The starting design is a nanobody with no reliable predicted position on its target, the phosphopantetheine attachment site of a protein from Pseudonocardiaceae. All structures here are computer-generated, and all effects on binding are predicted from them rather than measured.

Target sequence: MPLQELEVSRIWADVIGIPEADADTNFFDLGGNSMLLLELINQLNEKLGIDTDVLMLLEHPTVAKLTSHVNSLDA

Starting nanobody: QVQLVESGGGLVQAGGSLRLSCAASGSIDRILIMGWYRQAPGKERELVAAILLYGSINYADSVKGRFTISRDNAKNTVYLQMNSLKPEDTAVYYCNFLIERYSGGRSYTYDYWGKGTPVTVSS

In silico complex, binder last:
């Protein structure tokens, strides 16, 4: 089952402490920082069973980009 | 291991300027994020500015236009130029590096913090 943007967006929003995380807005522009980035990675991996890291998030720094990238890794 | 050493804090009058420096020493494969945080008494630590690996820069709204973050990648050093300082900027300033290391074909991220450098802005 491919990863859904809504699932990612909810975790993103919860970590930052905002009501909604726009799928096209960079994590740091939404109010993220390096401490929250580490928490985001932990929550994504634990709750969604995926394997993200800091570099992946820096290269794909929005809900939409990360979701698309993770789904592309399933060959 | 990696050690972060801050310098440049102190006491300054409102409207003044300070320049903070933070240098990392030790074995470093790649620095992913260089950042400055601050914590005033009774408040949570907050982001001030960060430079990401690929060069994008983020500032807290409260410091935009007054503070400038920069880096020297050859020296593993980040700087914070603080201009037009206000009493509200009074805090302990911490540098933070997220550092990548390679081991066994995997990358691992380490979160390093400096000890903090106090900045006091008098009115």
């Amino acid at each position: 089952m491919p990863l859904q943007e809504l699932e990612v967006s909810r975790i993103w929003a919860d970590v930052i402490g905002i009501p909604e995380a726009d799928a096209d807005t960079n994590f740091f522009d939404l109010g993220g920082n390096s401490m929250l980035l580490l928490e985001l990675i932990n929550q994504l991996n634990e709750k969604l069973g995926i394997d993200t890291d800091v570099l992946m998030l820096l290269e794909h720094p929005t809900v939409a980009k990360l979701t698309s990238h993770v789904n592309s890794l399933d060959a | 291991q990696v050690q972060l050493v801050e310098s440049g804090g102190g006491l300054v009058q409102a409207g003044g300027s300070l320049r903070l420096s933070c240098a990392a020493s030790g074995s470093i494969d790649r620095i992913l994020i260089m950042g400055w945080y601050r914590q005033a008494p009774g408040k949570e630590r907050e982001l001030v500015a960060a430079i990401l690996l690929y060069g994008s820069i983020n500032y807290a709204d409260s410091v935009k236009g007054r503070f400038t973050i920069s880096r020297d990648n050859a020296k593993n050093t980040v700087y914070l130029q603080m201009n037009s300082l206000k009493p509200e900027d009074t805090a302990v300033y911490y540098c933070n590096f997220l550092i990548e290391r390679y081991s066994g074909g995997r990358s691992y991220t380490y979160d390093y913090w400096g000890k903090g450098t106090p900045v006091t802005v008098s009115s």

Residues are numbered sequentially along each chain, not by an antibody scheme. Each trial mutates the incumbent, the best design so far.

Problem: What happens when the binder takes I33S in CDR1 together with Y54L in CDR2?

Solution: The pair is predicted to weaken binding. One mutation trades a hydrophobic side chain for a small polar one, and the other removes an aromatic ring. Neither design settles on the target, so contacts cannot explain the result.

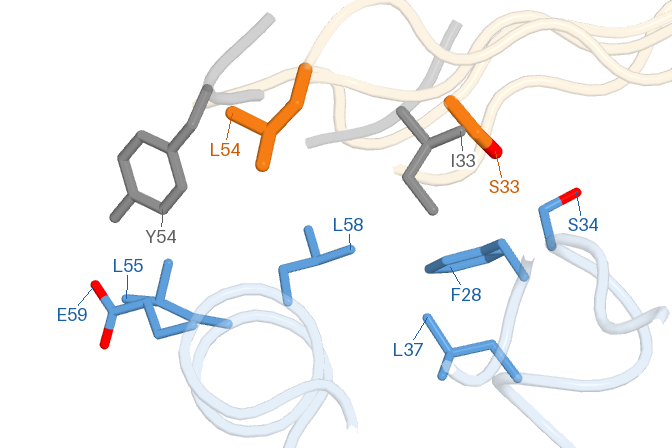
I33S and Y54L near target F28, S34, L55, L58 and E59, with old side chains gray, new ones orange and target residues blue. Here and below, any dashes link polar atoms that lie close in one sampled model; only those that persist from model to model count as bonds in the text.

Problem: How does the binder fare with a positive charge in CDR2, through Y54R?

Solution: Predicted binding is weaker. Arginine replaces a rigid ring with a long, flexible side chain, but the binding position remains uncertain and the cause is unclear.

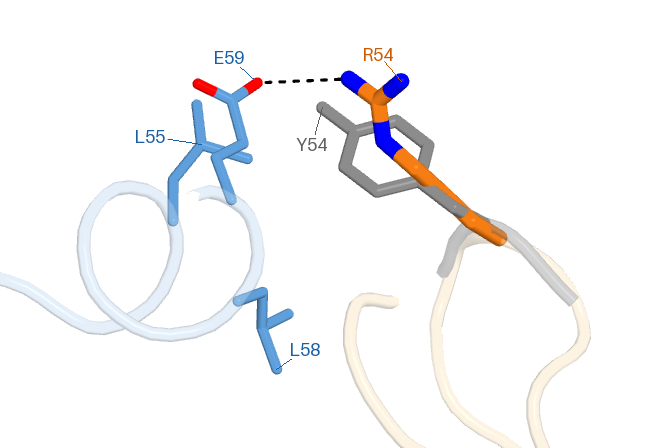
Y54R with target L55, L58 and E59.

Problem: What comes of shortening a CDR1 side chain with L32A?

Solution: This variant comes out behind in the prediction. Alanine offers less hydrophobic surface to bury, though without a dependable model of either complex that explanation is a guess. The starting design remains the incumbent.

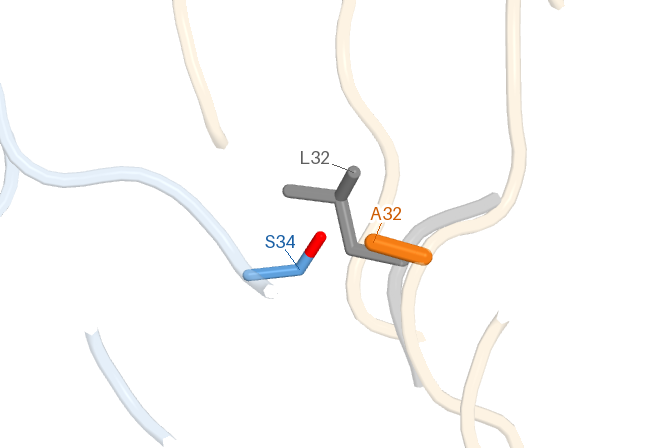
L32A near target S34, with the old binder laid onto the new pose.

Problem: What does S56R, in CDR2, do to the complex?

Solution: It is predicted to stabilize the complex and becomes the incumbent. The nanobody now takes a defined position, with its R56 lying against target N26 and forming a salt bridge to target D29. Serine has neither the reach nor the charge for this, so the new pairing plausibly anchors the loop.

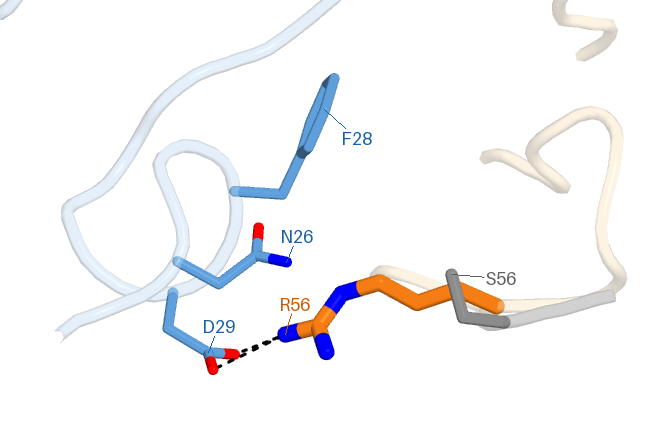
S56R with target N26, F28 and D29.

Problem: Does it matter if the CDR2 leucine at position 52 becomes its isomer, in L52I?

Solution: The mutation is predicted to be helpful and is carried forward. Leucine touched target F28 and L58, while isoleucine keeps only F28. However, binder L53 takes over the contact with L58, and binder R56 now meets F28 too. Branching closer to the backbone may seat the whole loop better.

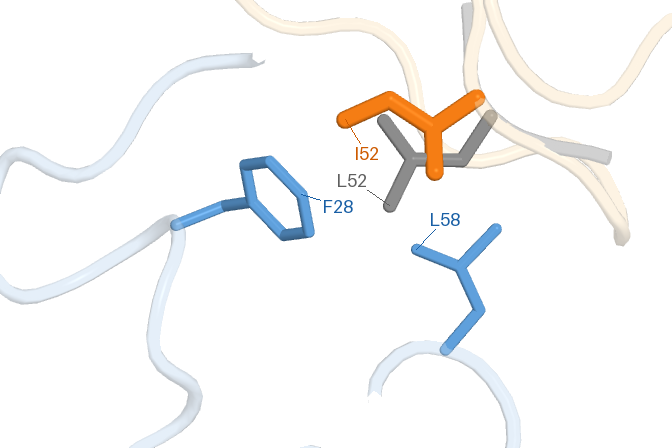
L52I with target F28 and L58.

Problem: What is the effect of L98H, in CDR3?

Solution: Predicted binding is much weaker. Binder L98 rests against target S34, L38 and V54, a largely hydrophobic helical surface. With histidine, the nanobody loses its defined position, probably because a flat, polar ring fits this surface poorly.

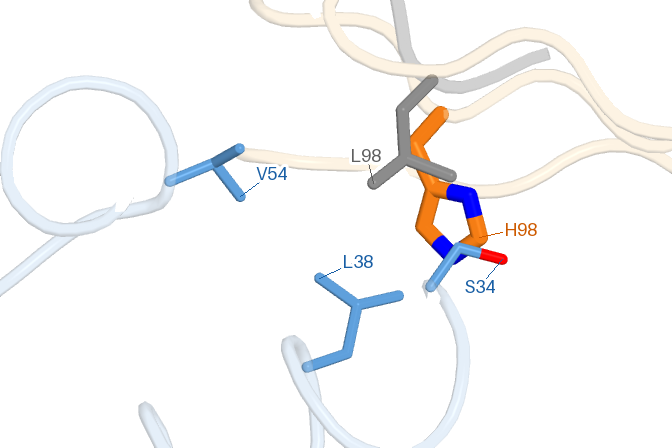
L98H with target S34, L38 and V54.

Problem: What follows from R56G, which removes a CDR2 side chain altogether?

Solution: The variant falls far behind in the prediction. Glycine loses the salt bridge to target D29 and the packing against N26 and F28. Elsewhere, binder Y54 gains target L58, but binder I33 loses it and binder L98 leaves target S34. The arginine appears to steady more than its own corner.

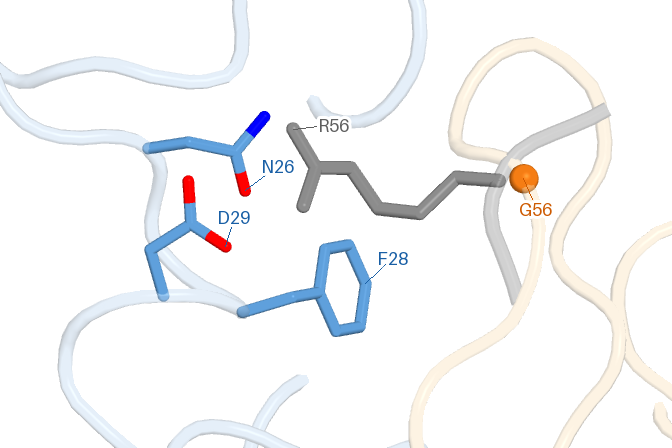
R56G with target N26, F28 and D29.

Problem: And if the same position holds a hydrophobic side chain, with R56L?

Solution: This is predicted to destabilize the complex severely, and no reliable arrangement emerges. Leucine could in principle lean on target F28, but it cannot pair with D29. Taken with serine and glycine, it suggests that this position needs arginine's reach and charge.

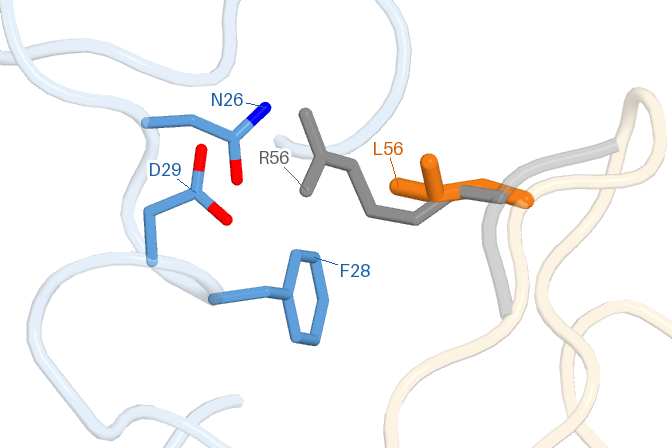
R56L with target N26, F28 and D29.

Problem: How do N58A in CDR2 and L98M in CDR3 fare together?

Solution: They are predicted to be harmful. Binder N58 only grazed target F28 and G32, and alanine makes no lasting contact. Methionine keeps leucine's partners, target S34, L38 and V54. Meanwhile, the binder's framework Y37 loses its hydrogen bond to the backbone of target M35, and binder R56 slips off F28. The interface seems to shift, but neither mutation can be blamed individually.

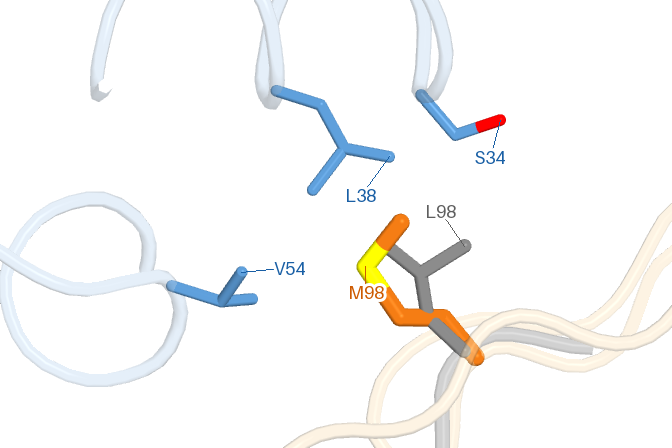
L98M with target S34, L38 and V54.

Problem: What about Y54N in CDR2 combined with T109D in CDR3?

Solution: The combination is predicted to weaken binding greatly. Binder Y54 lay against target E59 and hydrogen bonded to it, while binder T109 touched target V54. The variant has no settled position. Asparagine may be too short to reach E59, and aspartate may be unwelcome beside hydrophobic V54 and acidic D53. Either could account for the loss.

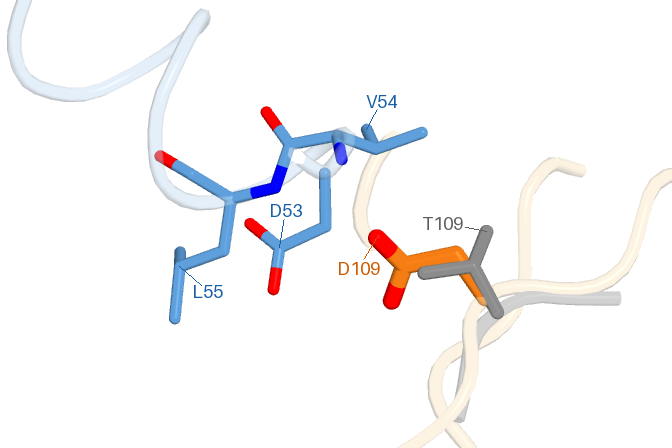
T109D near target D53, V54 and L55, with the variant laid onto the earlier design's pose.

Problem: What does a small side chain do in CDR3, with L98A?

Solution: Predicted binding is far weaker, and the binder's placement again becomes uncertain. Alanine is nonpolar but probably cannot span target S34, L38 and V54 as leucine does. Alongside the histidine result, this suggests that both bulk and hydrophobic character matter here.

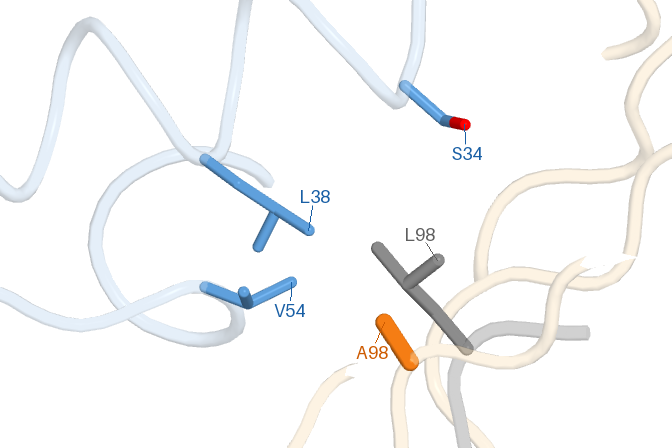
L98A with target S34, L38 and V54.

Problem: What results from L32F in CDR1 plus Y102S in CDR3?

Solution: The pair comes out ahead in the prediction, and both mutations join the incumbent. Leucine touched only target V54, whereas phenylalanine spreads across V54, L55 and L58, although binder I33 gives up L58. Binder position 102 has no consistent contact before or after. Wider coverage of the hydrophobic helix is a likely explanation, but this trial does not separate the mutations.

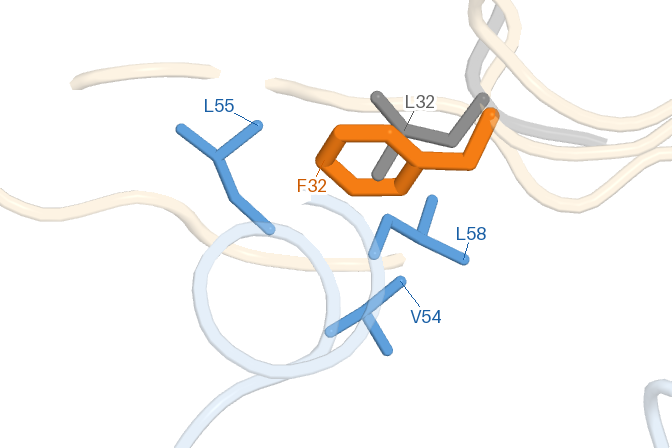
L32F with target V54, L55 and L58.

Problem: How does the complex respond to D111W, in CDR3?

Solution: The mutation is predicted to be very harmful. Binder D111 touches target L38, which might seem a natural partner for tryptophan, yet the variant finds no dependable fit. The large ring may lack room, or the aspartate may help shape CDR3.

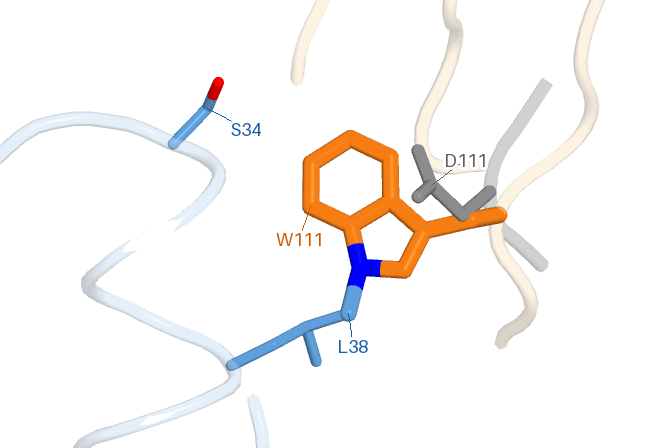
D111W with target S34 and L38.

Problem: What happens when M34E puts a negative charge in CDR1?

Solution: It is predicted to strengthen binding, and the variant becomes the incumbent. Neither methionine nor glutamate at binder position 34 stays in touch with the target, so the contacts do not explain the gain.

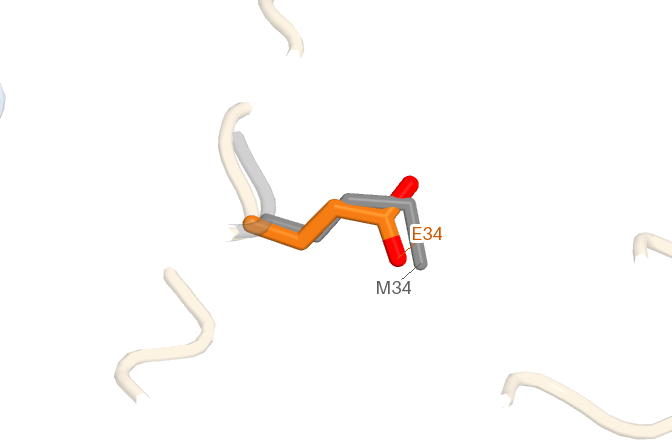
M34E, with no target residue close enough to be drawn.

Problem: How does valine serve in CDR1, through F32V?

Solution: Predicted binding becomes much weaker. Valine keeps target L58 but loses V54 and L55. Binder L98 also trades target V54 for S34, and binder N58 loses its hydrogen bond to the backbone of target F28. With only position 32 changed, this supports the idea that the ring's broad coverage matters.

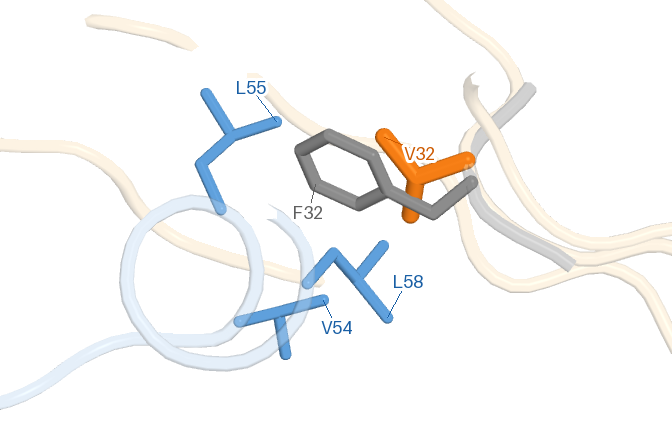
F32V with target V54, L55 and L58.

Problem: What does adding a hydroxyl at that position do, in F32Y?

Solution: It is predicted to be harmless but no improvement, so the incumbent keeps F32. Tyrosine covers the same target V54, L55 and L58. Binder R30 gains a contact with L55, and binder N58 moves its hydrogen bond from the backbone of target F28 to that of G32. The shared aromatic ring appears to be what counts.

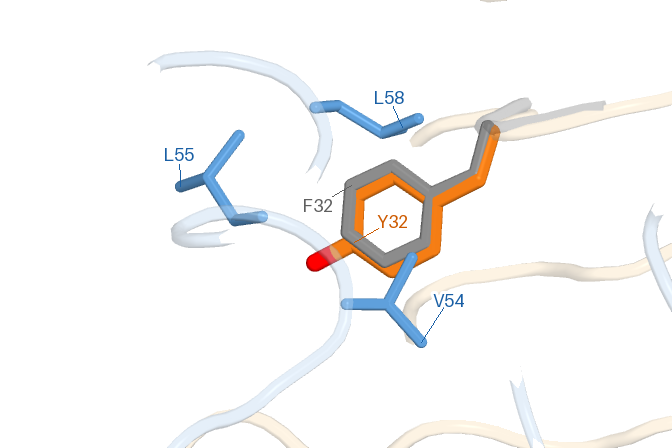
F32Y with target V54, L55 and L58.

Problem: What is the effect of I33L in CDR1 together with I52L in CDR2?

Solution: Together they are predicted to destabilize the complex markedly. Binder position 33 keeps target S34 but loses F28. Position 52 still touches F28, and binder N58 gains packing there. The fit around this ring seems sensitive to side-chain branching. Leucine at 52 fared worse earlier too, but each mutation's share here is unknown.

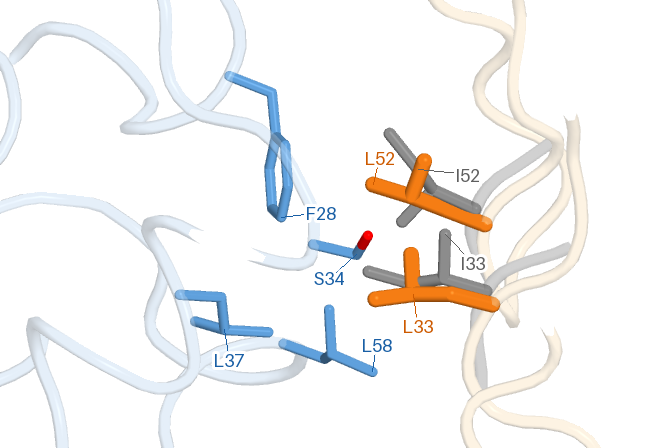
I33L and I52L with target F28, S34, L37 and L58.

The best design overall carries L32F, M34E, L52I, S56R and Y102S. It comes out far ahead of the start in the prediction, with a well-defined modelled interface.

Final nanobody: QVQLVESGGGLVQAGGSLRLSCAASGSIDRIFIEGWYRQAPGKERELVAAIILYGRINYADSVKGRFTISRDNAKNTVYLQMNSLKPEDTAVYYCNFLIERSSGGRSYTYDYWGKGTPVTVSS

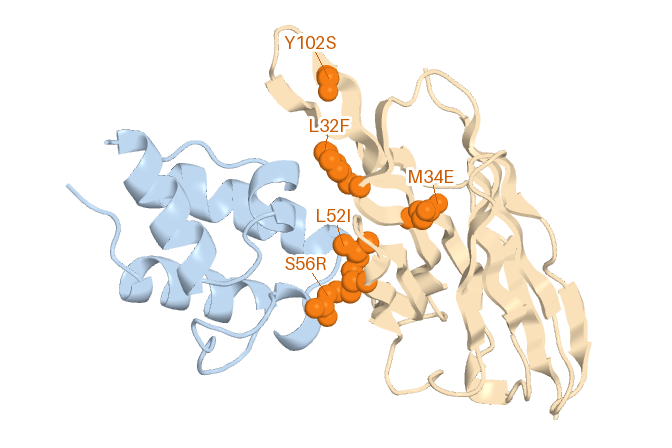
The final complex, with the target pale blue, the binder pale orange and side chains that differ from the start as orange spheres.

The predictions favor a binder that covers this target's hydrophobic helical surfaces and pairs with the charges around them. The clearest preferences are an aromatic ring at binder position 32 over target V54, L55 and L58, leucine at 98 against target L38 and V54, and arginine at 56 reaching target D29. Near target F28, isoleucine is favored at binder position 52 and, less certainly, at 33. Glutamate at binder position 34 is also favored, for reasons the contacts do not reveal.

Other modelled contacts complete the interface, though many go untested. Binder L53 meets target L58, Y54 hydrogen bonds to target E59, and N58 to the backbone of target F28. In CDR3, N96 hydrogen bonds to target S34, R106 forms a salt bridge with target D51, and T109 and D111 touch target V54 and L38, respectively. The binder's framework Y37, L47 and W113 gather around target N33 to M35.

The predictions disfavor small side chains at binder positions 32 and 98, histidine at 98, loss of the arginine at 56 and tryptophan at 111. They also advise caution in replacing binder Y54, since every variant that does so, alone or in a pair, comes out behind.